Designing a minibinder for a Veillonella L7Ae-family protein

A surface that mixes oily side chains with charged ones poses a chemical problem: a binder must shield the first from water without burying the second unpaired. The target here, a ribosomal L7Ae/L30e/S12e/Gadd45 family protein from Veillonella, offers such a site, largely helical and rich in leucine, alanine, lysine and arginine.

Target sequence: MNEDKILNLLGLAQRAGKVISGDFIVEKAIKRKEPKLVLLAGDCAANNEKKYTQLAETHQIPFHSIANKEALGTAIGKEVRVVVAVLDDGFAKAILKEIDR

Starting binder, 81 residues: SNYFNSPEEIELFFRLALLAARHILEQGADEREVERFHREVERMVDRYIASGIVQAEFLAQFREGFERLKREVARELAARQ

Predicted structure:
Amino acid sequence: MNEDKILNLLGLAQRAGKVISGDFIVEKAIKRKEPKLVLLAGDCAANNEKKYTQLAETHQIPFHSIANKEALGTAIGKEVRVVVAVLDDGFAKAILKEIDR
Amino acid sequence: SNYFNSPEEIELFFRLALLAARHILEQGADEREVERFHREVERMVDRYIASGIVQAEFLAQFREGFERLKREVARELAARQ
């Protein structure tokens, strides 16, 4: 996987208005099945990892752990972020392709 | 196995960049904001070329893709003024 390309695609998705972030916001969106992809910071607490793994599995949303909290926040021009979600299928597919290399 | 190893991957990348550009134009971006966006994409392009993730046989297409993105964004900016 090429994390730099993944984070750049995430930044483009944010600039396209297709990213949401933050624990409360992303959890709510997952329950409504809105995200096409959920990305969790690789250095998040174990309870966050368990929570989002279960949420994504329950709602059948692709889910991956990548990078770290600082990198995720920076990629979307925000503070530290534990979790981000991609709402657009095109961006999600492109990111998943890079994860799966 | 390389990350930019087909015409389709290159086209997809710049189509997604164009989606981002269209959104900022919808938000009212002016020429300065468009230029900042172009520099942001240019830094991505330069890093990808320097890091070797664009296969050599596709370098010309990749560079041309960035130029086409800039032309399309300029056209759309002009149409919105």
């Amino acid at each position: 996987m090429n994390e730099d390309k993944i984070l750049n695609l995430l930044g483009l998705a944010q600039r396209a208005g297709k990213v949401i972030s933050g624990d409360f916001i992303v959890e709510k969106a997952i329950k409504r099945k809105e995200p096409k992809l959920v990305l969790l910071a690789g250095d998040c607490a174990a309870n966050n990892e368990k929570k989002y793994t279960q949420l994504a599995e329950t709602h059948q949303i692709p889910f991956h752990s990548i990078a770290n909290k600082e990198a995720l926040g920076t990629a979307i021009g925000k503070e530290v972020r534990v979790v981000v979600a991609v709402l657009d299928d095109g961006f999600a597919k492109a990111i998943l392709k890079e994860i799966d290399r | 196995s390389n990350y930019f190893n087909s015409p389709e991957e290159i086209e997809l990348f710049f189509r997604l960049a164009l989606l981002a550009a269209r959104h900022i134009l919808e938000q009212g971006a002016d020429e300065r904001e468009v230029e900042r966006f172009h520099r942001e994409v240019e830094r991505m392009v330069d890093r990808y070329i320097a890091s070797g993730i664009v296969q050599a046989e596709f370098l010309a297409q990749f560079r041309e893709g960035f130029e086409r993105l800039k032309r399309e964004v300029a056209r759309e900016l002009a149409a919105r003024q």

All structures and changes in binding here are computed predictions, with nothing measured in the lab. Each candidate carries substitutions in the binder and is compared with the parent, the best design so far.

Problem. State whether F4W+I24Y is predicted to be favourable or unfavourable for binding.

Solution. Strongly unfavourable, by prediction. In the parent, the binder's loop residue F4 rests on target K5, while I24 in helix 1 grazes target R15. Both replacements are larger, so crowding is possible, but the candidate cannot be placed reliably and neither can be singled out.

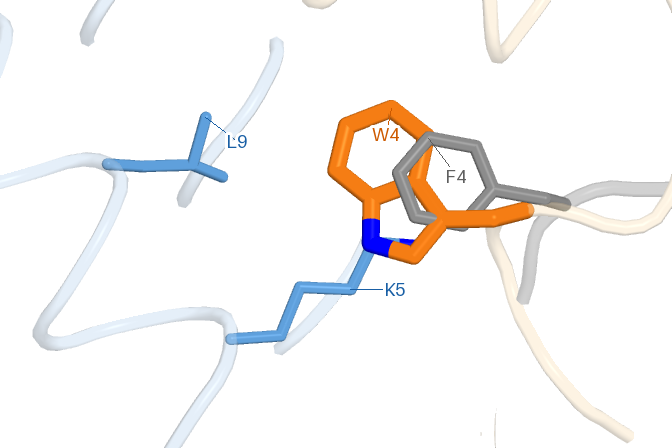
F4W beside target K5 and L9, with the old side chain gray, the new one orange and target residues blue. The close-ups each come from a single predicted structure, whose polar contacts are dashed; the description keeps to bonds found in a majority of the models.

Problem. What's the likely effect of A17E+Y48W?

Solution. Likely a large loss in binding. The binder's A17 lies against target L12, and its Y48 in helix 2 touches target K5 and hydrogen-bonds to target N8. No dependable complex emerges. A charge beside leucine could be costly, as could trading tyrosine's hydroxyl for a bulkier ring.

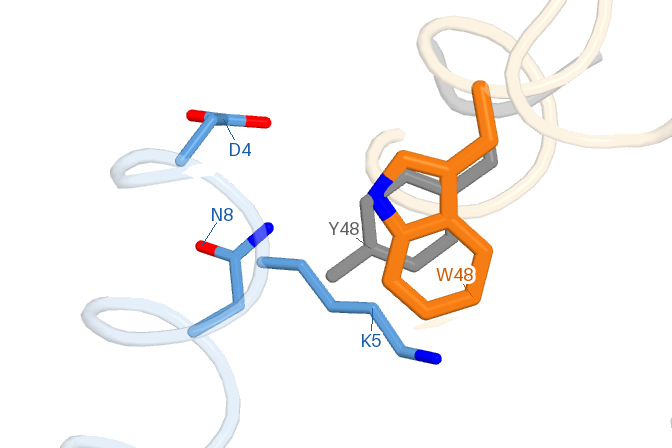
Y48W, overlaid on the parent's pose, near target D4, K5 and N8.

Problem. Is L19A+R47I expected to increase the affinity of the binder for the target?

Solution. No; a large decrease is expected. The binder's L19 in helix 1 meets the ring of target F91, whereas alanine only brushes target A16. In helix 2, isoleucine gives up R47's salt bridge to target D4. A hydrophobic contact and an ion pair vanish together, so this candidate cannot separate their costs.

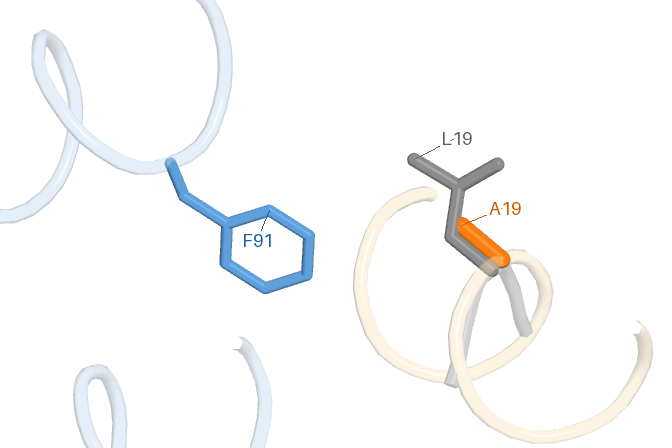
L19A next to target F91.

Problem. Say what F13R+L16V+H23R does to the modelled interaction with the target.

Solution. It greatly loosens the modelled interaction. Along the parent's helix 1, F13 covers target L12, L16 meets target F91, and H23 lies over target A16 and G17, hydrogen-bonding to the A16 backbone. The candidate has no trustworthy placement. Adding two positive charges near a lysine-rich surface while trimming hydrophobic cover may explain this.

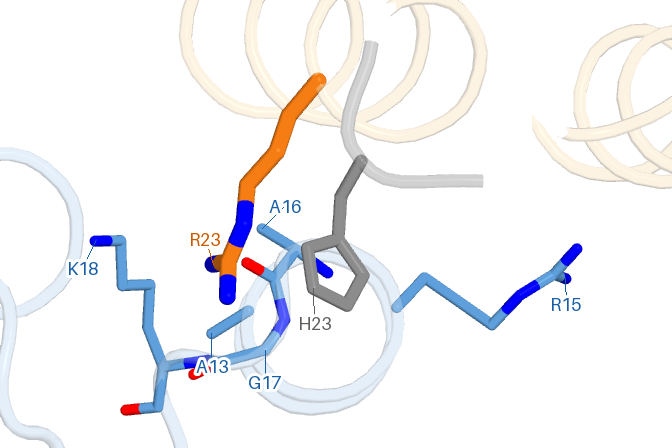
H23R, overlaid on the parent's pose, near target R15, A16, G17 and K18.

Problem. Is F4W+L19M predicted to be harmful or helpful?

Solution. Helpful, apparently, and this candidate becomes the parent. The binder's M19 keeps the contact with target F91, and its flexible, sulfur-containing chain may fit the ring well. W4 makes no lasting contact here, and binder Y3 loses a backbone hydrogen bond to target K5, so the contacts leave the gain unexplained. Since F4W is tolerated, I24Y becomes the likelier cause of the first candidate's loss.

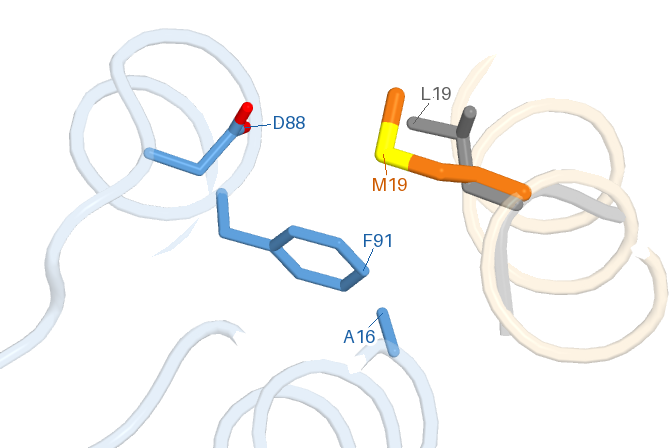
L19M among target A16, D88 and F91.

Problem. Should I24L+E40A be avoided?

Solution. Yes, predicted binding drops. Binder position 24 only skims target R15 with either side chain, but alanine at 40 in helix 2 cannot keep glutamate's salt bridge to that arginine. Binder F13 and M44 also leave target L12, although binder Y3 gains contacts with target E98 and R101. The lost ion pair is a plausible cause, though it is not tested alone.

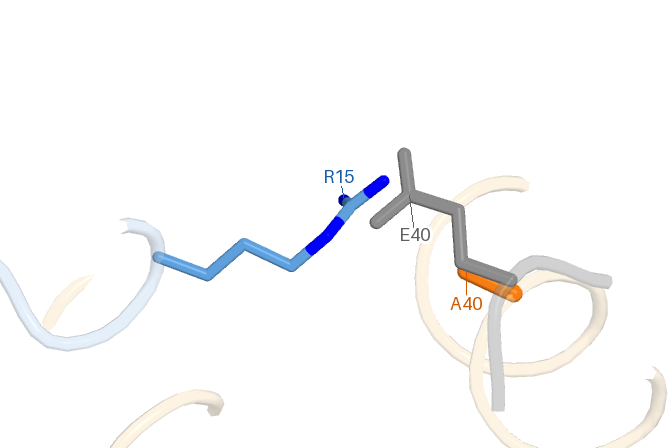
E40A beside target R15.

Problem. State whether H23Y+M44H is predicted to be favourable or unfavourable for binding.

Solution. The prediction is very unfavourable. The binder's Y23 still covers target A16 and G17 but lacks histidine's backbone hydrogen bond. In helix 2, M44 touches target N8 and L12; histidine hydrogen-bonds to N8 but abandons the leucine, as does binder F37. The new polar bond may be poor compensation for lost hydrophobic packing.

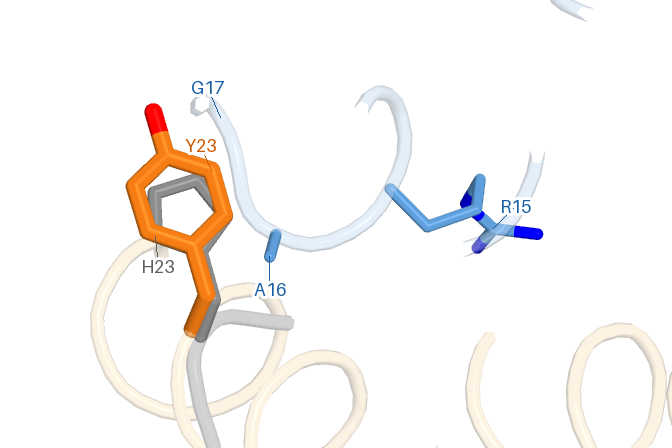
H23Y near target R15, A16 and G17.

Problem. What's the likely effect of M44Q?

Solution. Likely a loss in binding. Glutamine hardly reaches target N8 and no longer lies against target L12. Hydrogen bonds from binder H23 to target A16 and from binder Y48 to target N8 also disappear. Glutamine is about as long as methionine, so this single substitution, consistent with the histidine result, suggests that position 44 prefers a nonpolar side chain.

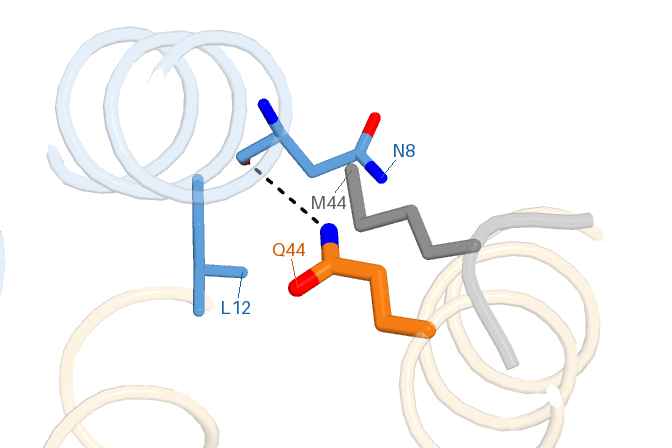
M44Q with target N8 and L12.

Problem. Is L12E expected to increase the affinity of the binder for the target?

Solution. Yes, an increase is expected, and L12E is carried forward. The binder's own L12, in helix 1, makes only glancing contact with target A94. Glutamate instead forms a salt bridge with target K97. The gain belongs to this substitution alone, probably because an underused leucine gives way to a charge that complements the site's positive rim.

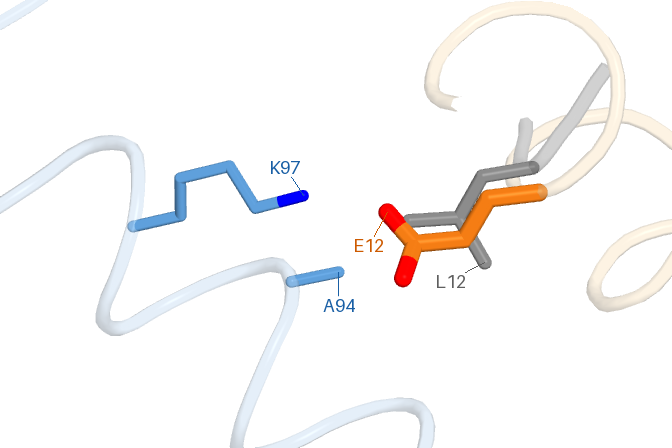
Binder substitution L12E near target A94 and K97.

Problem. Say what E9D+L16M+E33R does to the modelled interaction with the target.

Solution. It loosens the modelled interaction, and the binder shifts. In helix 1, E9 pairs with target K97 and R101; the shorter aspartate pairs with K5 and R101. Binder M16 keeps target F91 but trades G90 for L9 and A94, while position 33 makes no steady contact either way. Binder E12 also switches from target K97 to K5, and binder A20 leaves target L12 and R15. The shift may spoil the central fit, but its cause is not isolated.

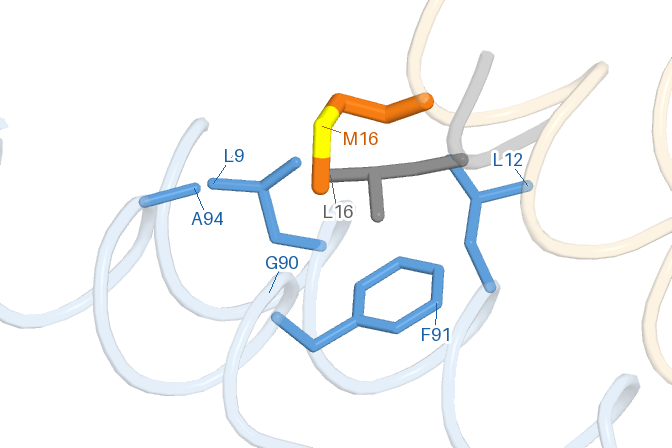
L16M among target L9, L12, G90, F91 and A94.

Problem. Is E9L+I53V predicted to be harmful or helpful?

Solution. Very harmful, apparently. Leucine at binder position 9 forfeits the salt bridges to target K97 and R101, and binder A17 loses touch with target L12. I53 in helix 3 has only a faint contact with target N2 for valine to lose, so removing the charge seems the larger factor.

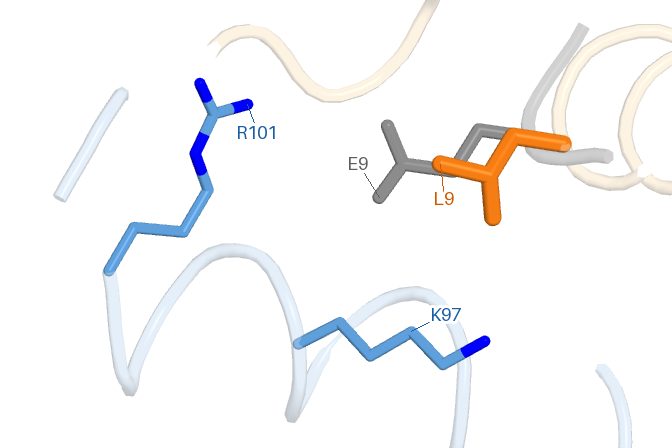
E9L near target K97 and R101.

Problem. Should L16F+F37M+Y48L be avoided?

Solution. Yes, predicted binding drops steeply. The binder's F16 adds target L9 and A94 to its contacts with G90 and F91. However, methionine at 37 loses phenylalanine's hold on target L12 and R15, and leucine at 48 keeps target K5 but loses N8. Binder H23 also loses its hydrogen bond. Removing two aromatic rings from helix 2 may outweigh the extra contacts on helix 1.

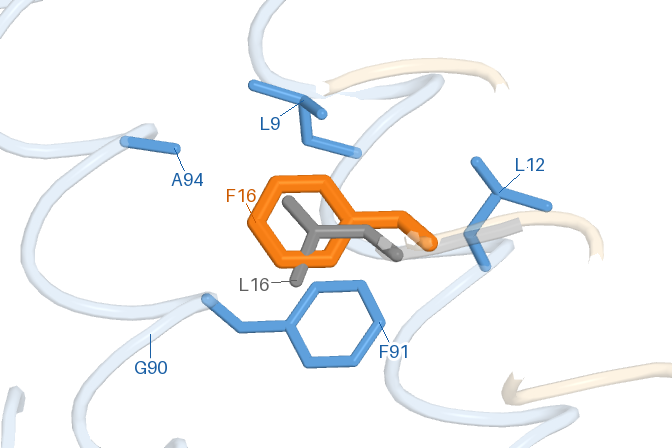
L16F among target L9, L12, G90, F91 and A94.

Problem. State whether H38N+R47A+A56R is predicted to be favourable or unfavourable for binding.

Solution. Favourable, by prediction, so all three enter the parent. Binder positions 38 and 56 have no steady target contact before or after, and A47 gives up the salt bridge to target D4. The contacts do not explain the gain. That bridge does appear dispensable, which points to L19A as the likelier problem in L19A+R47I.

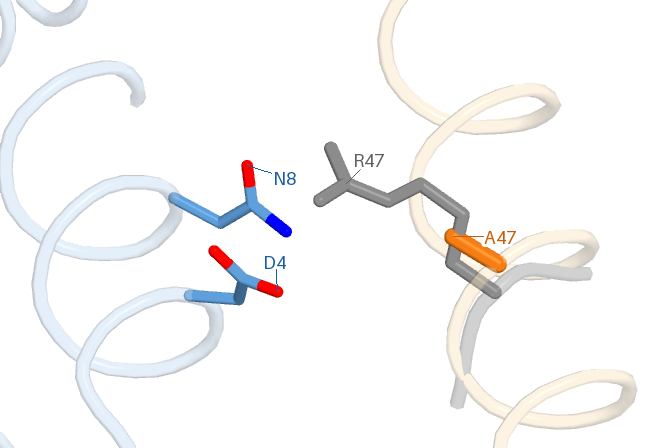
R47A near target D4 and N8.

Problem. What's the likely effect of Y3W+A20L?

Solution. Likely a severe loss in binding. The binder's loop residue Y3 scarcely meets target R101, whereas its A20 nestles against target L12, R15 and A16. The candidate has no reliable bound arrangement. Leucine may be too large for a space that a methyl group fills, though Y3W could contribute.

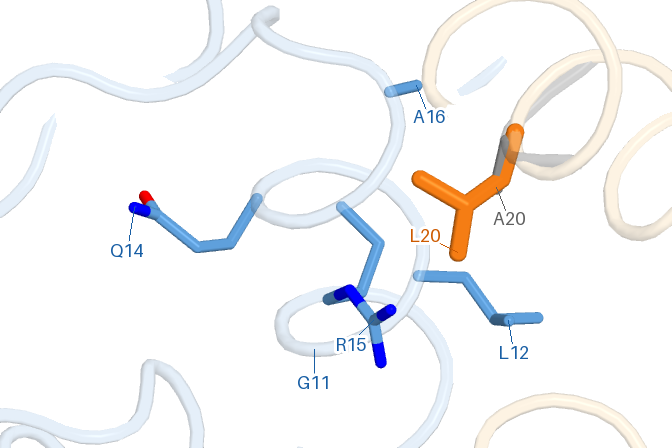
A20L, overlaid on the parent's pose, near target L12, R15 and A16.

Problem. Is E9R+I53F expected to increase the affinity of the binder for the target?

Solution. No; a large decrease is expected. Arginine at binder position 9 loses the salt bridge to target R101 and sets a positive charge beside target K97. Binder F53 now presses on target K5 and R101, but binder W4 leaves target K5, F13 leaves target L12, and Y48 loses its hydrogen bond to target N8. Charge repulsion is plausible, although the bulkier F53 may also displace its neighbours.

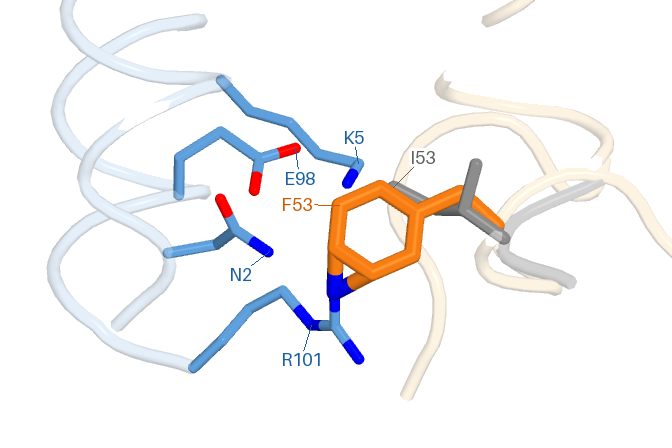
I53F near target K5 and R101, with the parent overlaid on the new pose.

Problem. Say what G52R+L77K does to the modelled interaction with the target.

Solution. It tightens the modelled interaction, and both substitutions are kept. Neither position in helix 3 contacts the target steadily, before or after. Elsewhere, binder N2 gains a backbone hydrogen bond to target K5, E9 settles against target K97, and M19 reaches target A16. Meanwhile binder H23 loses its hydrogen bond, M44 leaves target L12, and Y48 packs less against target N8. Any benefit seems indirect, perhaps because arginine favours a helix more than glycine does.

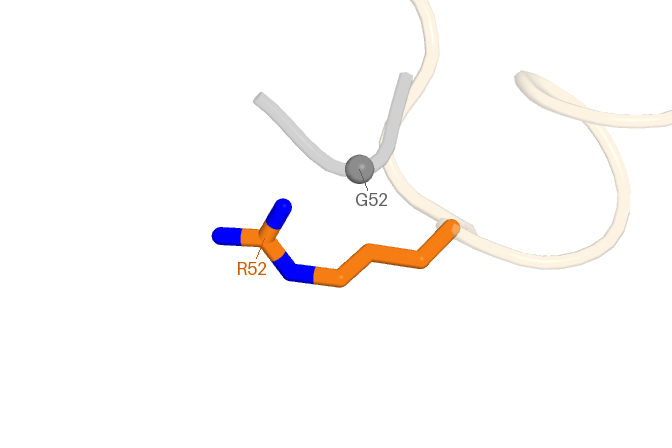
G52R, with the parent overlaid on the new pose and no target residue close enough to draw.

Problem. Is H23F predicted to be harmful or helpful?

Solution. Neither, apparently, so the parent stands. Phenylalanine covers target A16 and G17 as histidine does, and this parent has no hydrogen bond there to lose. Binder M19 and I24 slip off target A16 and R15, respectively, without evident cost. Either flat ring seems adequate, which hints that M44H drives the loss in H23Y+M44H.

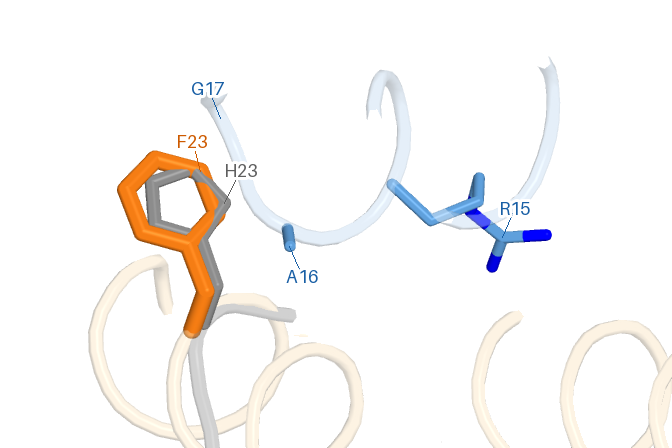
H23F near target R15, A16 and G17.

The best design carries F4W+L12E+L19M+H38N+R47A+G52R+A56R+L77K. It is predicted to bind far better than the start, with a confidently modelled interface.

Final binder: SNYWNSPEEIEEFFRLALMAARHILEQGADEREVERFNREVERMVDAYIASRIVQREFLAQFREGFERLKREVAREKAARQ

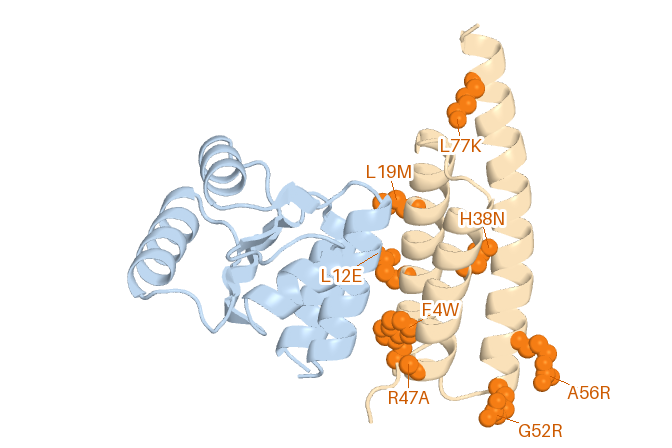
The final complex, with the target pale blue, the binder pale orange and side chains that differ from the start as orange spheres.

The predictions favour a hydrophobic centre in which binder F13 and F37 cover target L12, binder L16 and M19 meet target F91, and a small A20 fits against target L12, R15 and A16. Binder position 44 prefers nonpolar methionine, and position 23 accepts histidine or phenylalanine. At one end, binder Y48 hydrogen-bonds to target N8, while W4 rests on target K5 and hydrogen-bonds to target E98.

Around that centre, they favour acidic side chains: binder E9 pairs with target R101, and binder E33 and E40 with target R15. Glutamate at binder position 12 also helps, although its bridge to target K97 does not persist in the final model. The bridge to target D4 looks optional.

The predictions argue against glutamine or histidine at binder position 44, alanine at 19, bulk at 20, charge at 13 or 17, and loss of the glutamates at 9 and 40. Only M44Q among these is tested alone, so the other cautions remain inferences from combined substitutions.